The target is a bacterial protein containing a HicB-like antitoxin domain.

Target sequence: MKTLNDYMAMSYRMEIVEDKDEGGFVVSYPDLPGCITCGETVESAVANALDAKKAWLEAALEDGVEIHEPDSLEDYSGQFKLRIPRSLHRSLAEHSQREGISMNQYCVYLLSRNDAVFSK

Starting minibinder, 85 residues: SRPLWPALRRLVNAERGYRREILRKQAAGEPVDLEGILREFRRDFERIYAELPEALAGDPALDAESLEIAEFSHRVAVRMLRNLQ

Computed backbone of the complex, before any changes:
């Protein structure tokens, strides 16, 4: 069973977004749902984020809630095979050619855009 | 569908307002009614969550997950405010 210190040592990514309406910066940990805070500067927002991570993990351990570990990109090659209808293959080839990019680049664009739409 | 992010941003901005109030009073040597602030903050949380649009066609599992995430966010923010003393 992992402890608070074990999780604190894990590399959870943080996201920082400037709040142009209120000023300052909002910081969150995408892999720790609801772990969000802010600061007046980038430096203070990051410091507050570390405190928020600790508070989130303490609450999760107290409640016995599952704590997801951060994903490692080393587990993903970035390659896989996809079987598609012949008409879709032709359409992708035609559209990528018109855009002046490779079919792979065009598919990455389409997948990235639509994956983001359906992600929480 | 309506993402949970706008509600969480509203919670963080509410916390930020209380943080500024606490720090201003501490700098001025004024007393801080922390428990009163936390009661107001809880009411803010409840209002923000009640106004949250229904997510993904009202899936009950997603609604329960959304509440859990929001409750954790509120607990984190409360700890951050308490840590200001």

All structures and binding outcomes here are computed, not measured.

The first mutant carries V76M in helix 3 of the binder, where Val76 rests against the target's Ala52, Ala55 and Trp56. The likely effect is much weaker binding than that of the parent, meaning the best design so far. No reliable pose is obtained, so the methionine's contacts are unknown. Its longer side chain may not fit a space that suits a compact valine.

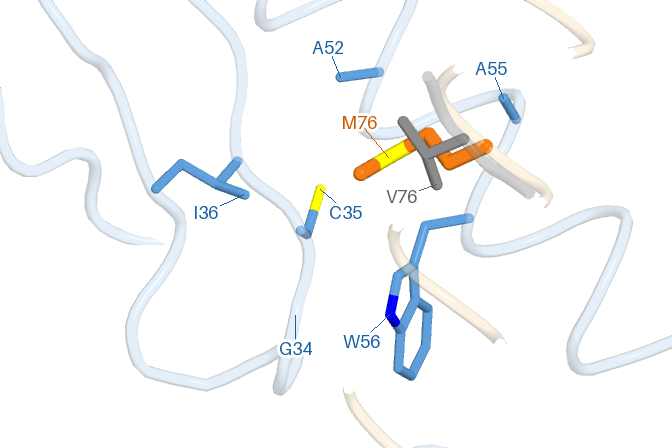
V76M near target Ala52, Ala55 and Trp56, with the old side chain in gray, the new one in orange and target residues in blue. Throughout, dashed lines are the polar contacts of just the one model drawn; the description keeps to bonds found in a majority of the models.

R16K/R19V changes two arginines in helix 1. Arg16 hydrogen-bonds to the backbone of target Gly23, lies against Cys38 and forms a salt bridge with Glu40, while the binder's Arg19 only grazes target Asn48. With both substitutions in place, predicted engagement of the target is far worse. The complex cannot be modelled with confidence. Lysine keeps the charge but lacks arginine's broad hydrogen-bonding group, a possible cause that cannot be separated from R19V.

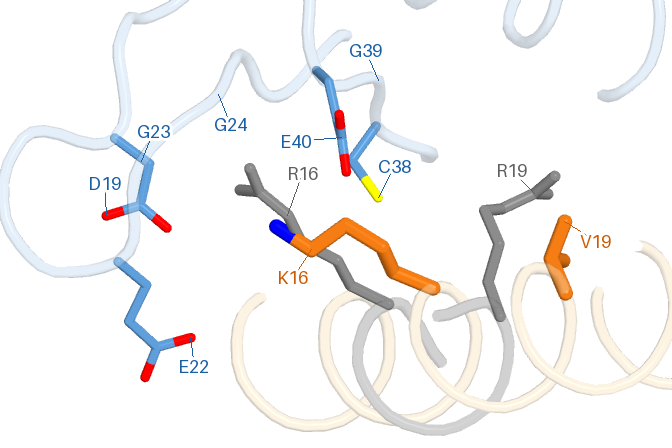
R16K/R19V beside target Gly23, Cys38 and Glu40.

R75K alters a helix 3 arginine that pairs with target Glu62 and Asp63. Computed binding after this substitution is better than the parent's. Lys75 keeps the Asp63 salt bridge and leans on target Ala59, and binder Arg2 gains a salt bridge to target Glu15. The slimmer cation may sit more comfortably against this helix, offsetting the lost Glu62 pairing. R75K is carried forward.

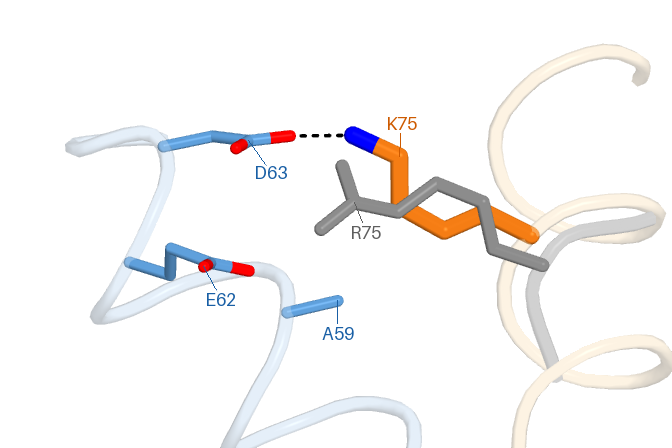
R75K beside target Ala59, Glu62 and Asp63.

V12L lengthens a helix 1 residue that touches the target strand at Ile36, Thr37 and Cys38. The prediction for V12L against this target is strongly unfavorable. Leu12 retains Ile36 and Thr37 but loses Cys38, and the salt bridge from binder Arg2 disappears. The extra bulk probably keeps the helix from seating properly on the strand.

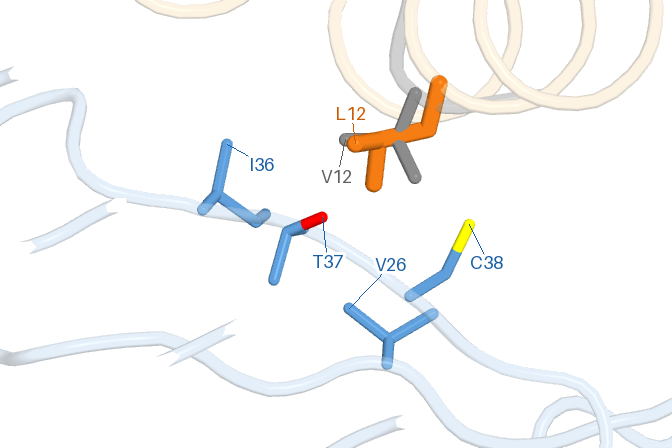
V12L against target Ile36, Thr37 and Cys38.

R16E reverses the charge of binder Arg16, which in the current parent hydrogen-bonds to the backbone of target Glu22 and Gly23 and contacts Cys38. It is expected to weaken binding greatly. Glu16 keeps only the Cys38 contact, and binder Asn13, Val76 and Met80 lose some packing, although Arg20 gains some against target Glu40. A carboxylate cannot donate hydrogen bonds to backbone carbonyls, and the nearby acidic residues probably repel it.

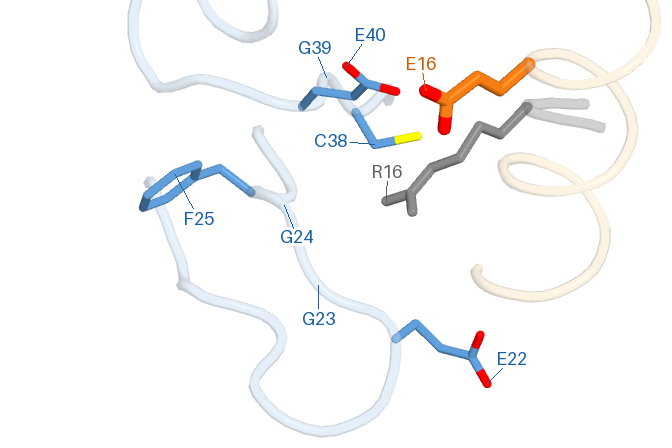
R16E among target Glu22, Gly23, Cys38 and Glu40.

R16Y replaces the same backbone-bonding arginine with an aromatic ring. Evaluated for its effect on binding, it receives an unfavorable prediction. Tyr16 lies along target Cys38, Gly39 and Glu40 without the hydrogen bonds to Glu22 and Gly23, and binder Arg2, Asn13 and Lys75 also lose contacts. Packing by a ring apparently does not make up for arginine's polar interactions.

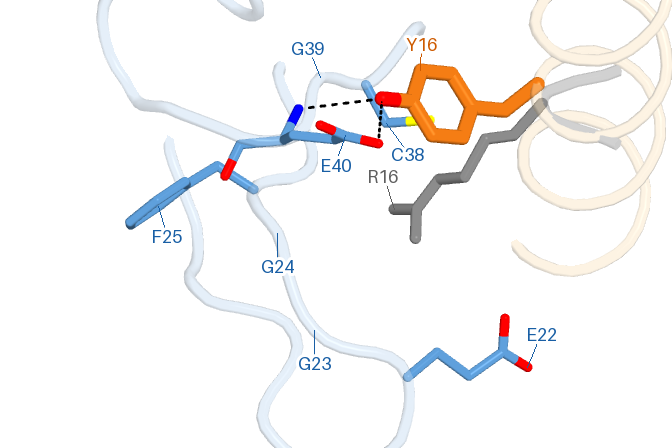
R16Y with target Glu22, Gly23, Cys38, Gly39 and Glu40.

A70F enlarges a helix 3 alanine that has no stable contact with the target. The likely effect is that binding gets weaker. Phe70 makes no lasting contact either, so the interface does not explain the result. The ring might disturb the packing of the binder's own helices.

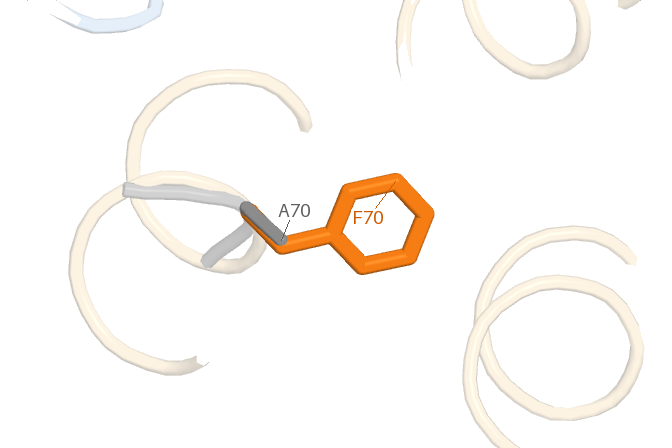
A70F, with no target residue close enough to be drawn.

E15Q removes the charge from binder Glu15, a helix 1 residue that just brushes target Thr37. With it in place, the target is predicted to be engaged better than by the parent. Gln15 still only brushes Thr37, while binder Arg2 loses its salt bridge and Val76 and Met80 lose touch with target Ala52 and Asn48, respectively. These contacts do not account for the gain, though less negative charge near an acidic target may help. E15Q joins R75K in the parent.

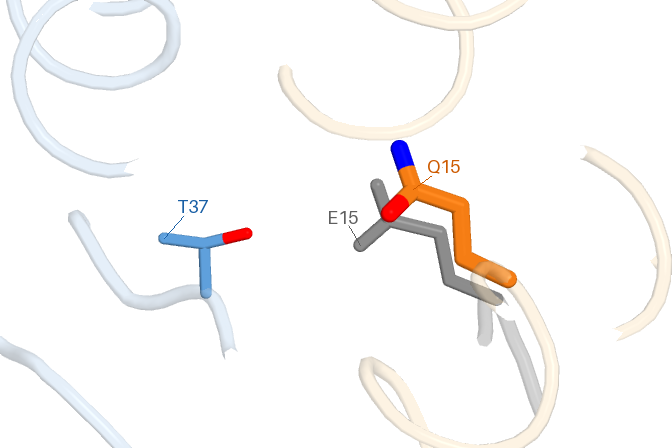
E15Q next to target Thr37.

V12A/D63Q shortens Val12, which contacts target Ile36, Thr37 and Cys38, and neutralizes the binder's own Asp63, which has no steady partner on the target. Modelled binding of this mutant is better than the parent's. Ala12 touches only Thr37, and Gln63 stays out of contact. Binder Arg16 gains packing and a backbone hydrogen bond at target Gly39, while Lys75 leaves target Ala59. A smaller residue 12 may let helix 1 settle closer, but neither substitution is tested alone. Both are carried forward.

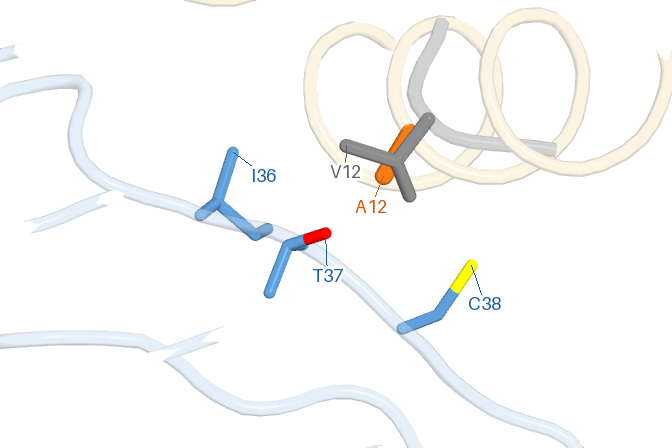
V12A against target Ile36, Thr37 and Cys38.

R10K exchanges one cation for another at a helix 1 position with no persistent target contact. The prediction for R10K is essentially no effect on binding. Lys10 also finds no partner, which fits the outcome, and the loss of packing between binder Arg9 and target Asp19 seems to matter little. The parent is unchanged.

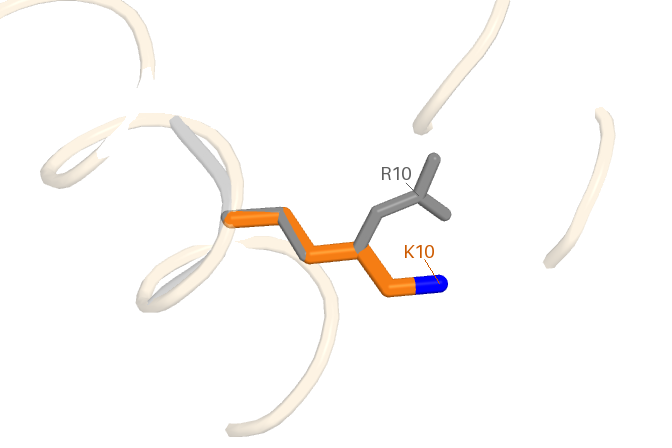
R10K, with no target residue near enough to show.

R20N replaces the helix 1 arginine that forms a salt bridge with target Glu40. It is expected to leave binding about as it is. Asn20 hardly reaches Glu40, and binder Arg9 again loses its packing against target Asp19. The bridge may be worth little, as is common for ion pairs exposed to water. The substitution is not kept.

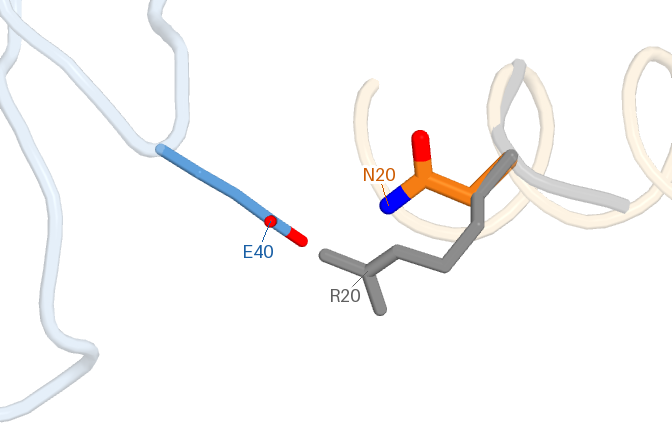
R20N next to target Glu40.

L8F/R19H/S73T/M80Y spans helices 1 and 3. In the parent, Leu8 touches target Ile36, Arg19 hydrogen-bonds to target Asn48, Ser73 bonds to the backbone of target Gly34, and Met80 lies on target Asp51 and Ala52. The computed call on this combination is strongly unfavorable. Phe8 keeps the Ile36 contact and Tyr80 adds Asn48, but His19 and Thr73 lack their predecessors' hydrogen bonds. New contacts from binder Gln15, Phe72 and Asn83 do not compensate. Lost hydrogen bonds or added bulk could be responsible, and no single substitution can be blamed.

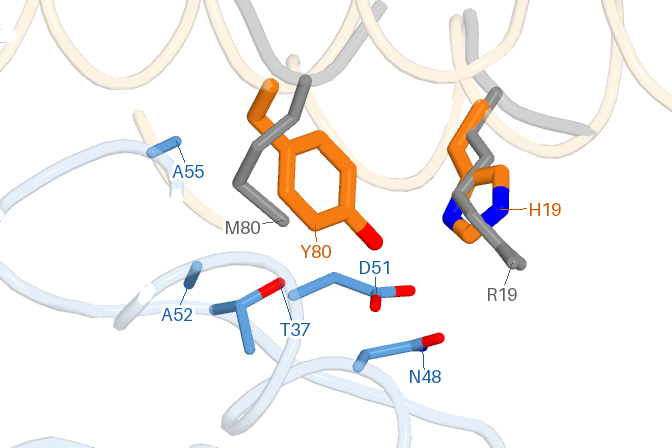
M80Y and R19H with target Thr37, Asn48, Asp51 and Ala52.

R10K/R20N combines the changes at binder Arg10, which has no steady contact, and Arg20, which pairs with target Glu40. Binding is likely to be neither stronger nor weaker. As in the single mutants, Lys10 stays free, Asn20 only skims Glu40, and binder Arg9 loses packing against target Asp19. Both arginines appear dispensable even together, and the parent stays.

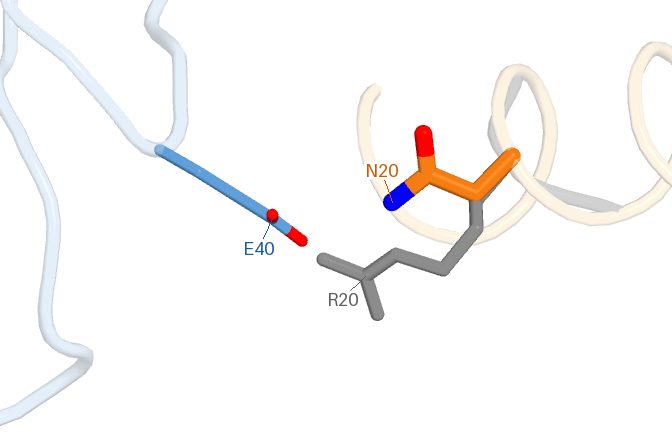
R20N in the double mutant, next to target Glu40.

V76F puts a ring in place of binder Val76, which now contacts target Ala55 and Trp56. With it in place, modelled engagement is far worse than the parent's. Phe76 keeps both contacts and reaches target Gly34 and Cys35, and binder Arg16 gains a salt bridge to target Glu40. More contacts need not mean a better fit: together with V76M, this suggests a site too tight for large side chains.

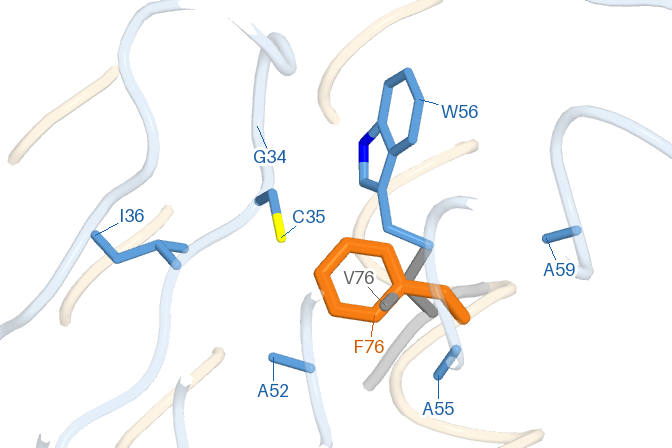
V76F among target Gly34, Cys35, Ala55 and Trp56.

A12L enlarges binder Ala12, whose only partner is target Thr37. Predicted binding after this substitution is far worse than the parent's. Leu12 spreads over target Val26, Ile36, Thr37 and Cys38, but the hydrogen bonds from binder Asn13 to target Asp19 and from binder Arg16 to target Gly39 are lost. Leucine probably wedges the helix away from the strand, consistent with V12L.

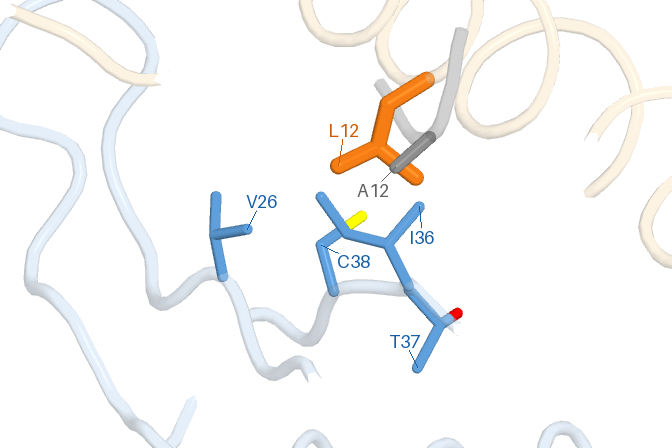
A12L against target Val26, Ile36, Thr37 and Cys38.

R9V removes a helix 1 arginine that forms salt bridges with target Asp19 and Asp21 and rests against Val26. For R9V on this target, the prediction is no appreciable effect. Val9 keeps only the Val26 contact. The nonpolar contact may be the useful part here, with the salt bridges barely repaying the cost of ordering and desolvating an arginine. The parent is retained.

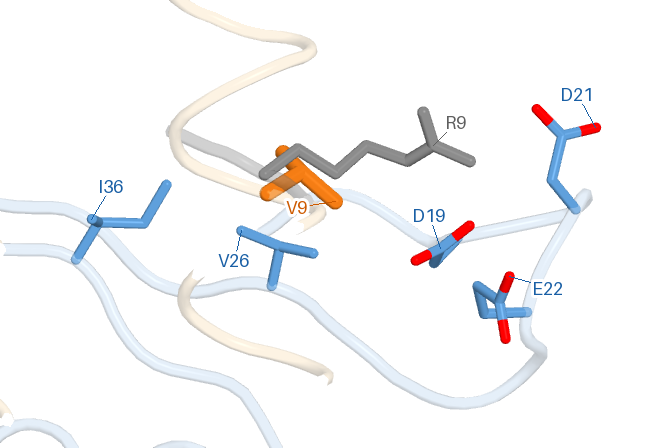
R9V near target Asp19, Asp21 and Val26.

R9V/R10K/Q15E/P53A changes four binder residues. Arg9 contacts target Asp19, Asp21 and Val26, Gln15 grazes target Thr37, and neither Arg10 nor Pro53 in helix 2 has a steady target contact. The combination is expected to improve binding. Val9 sits on Val26, Glu15 still grazes Thr37, and Lys10 and Ala53 remain out of contact, so the interface offers no clear explanation. R9V and R10K are each neutral alone, and Q15E reverses a previously favorable change. Replacing proline may steady helix 2, but P53A is not tested alone and cannot be given the credit. All four are kept.

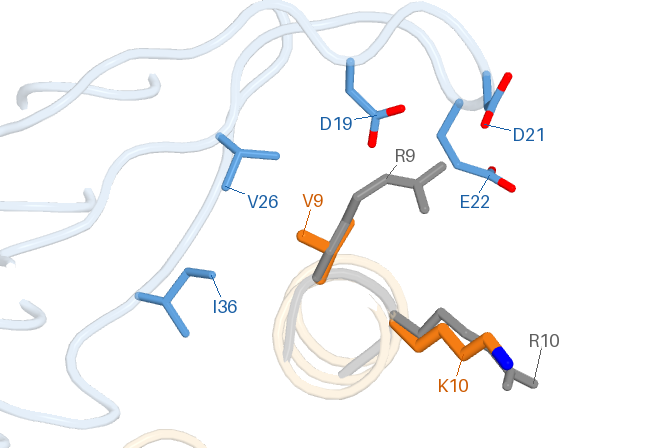
R9V and R10K, with target Asp19, Asp21 and Val26.

This last mutant is the best overall, with a confidently modelled interface and predicted binding far better than that of the starting design. It differs from the start by R9V/R10K/V12A/P53A/D63Q/R75K.

Final sequence: SRPLWPALVKLANAERGYRREILRKQAAGEPVDLEGILREFRRDFERIYAELAEALAGDPALQAESLEIAEFSHKVAVRMLRNLQ

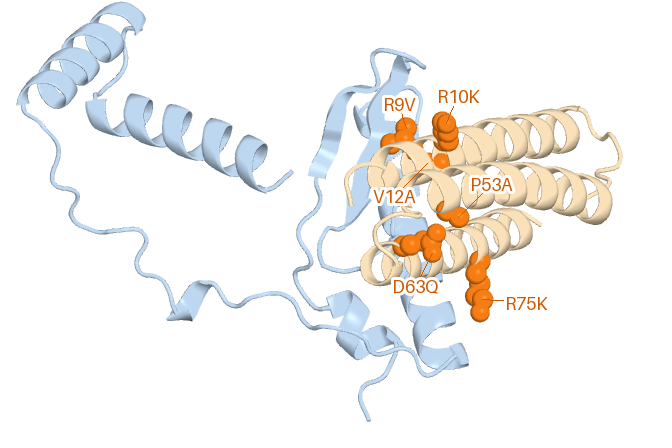
The final complex, with the target in pale blue, the binder in pale orange and side chains that differ from the start as orange spheres.

The predictions favor a binder that lays two helices closely against this target. On helix 1, Trp5, Leu8 and Val9 cover the nonpolar patch around target Val26 and Ile36. Position 12 should be small: the best design has alanine, and leucine fares very poorly in both backgrounds. Binder Asn13 hydrogen-bonds to target Asp19, while Arg16 and Arg19 bond to the target backbone at Gly23, Gly39 and Cys38. At position 16, arginine is favored over tyrosine and especially glutamate.

On helix 3, the predictions favor a compact valine at 76 against target Ala55 and Trp56, with methionine and phenylalanine to be avoided. Around it, the best design keeps hydrophobic Ile69 on target Pro33, aromatic Phe72 on target Trp56, Ala59 and Ala60, small polar Ser73 at target Gly34, and Met80 on target Asp51 and Ala52. The binder's Lys75 and Arg79 supply positive charge for target Glu58, Glu62 and Asp63, with lysine preferred at 75.

The salt bridges from binder positions 9 and 20 appear optional, and phenylalanine at 70 is disfavored even without target contact. Overall, the predictions favor preserving the hydrogen bonds to the target backbone and keeping bulk out of positions 12 and 76, even where a larger side chain would touch more of the target.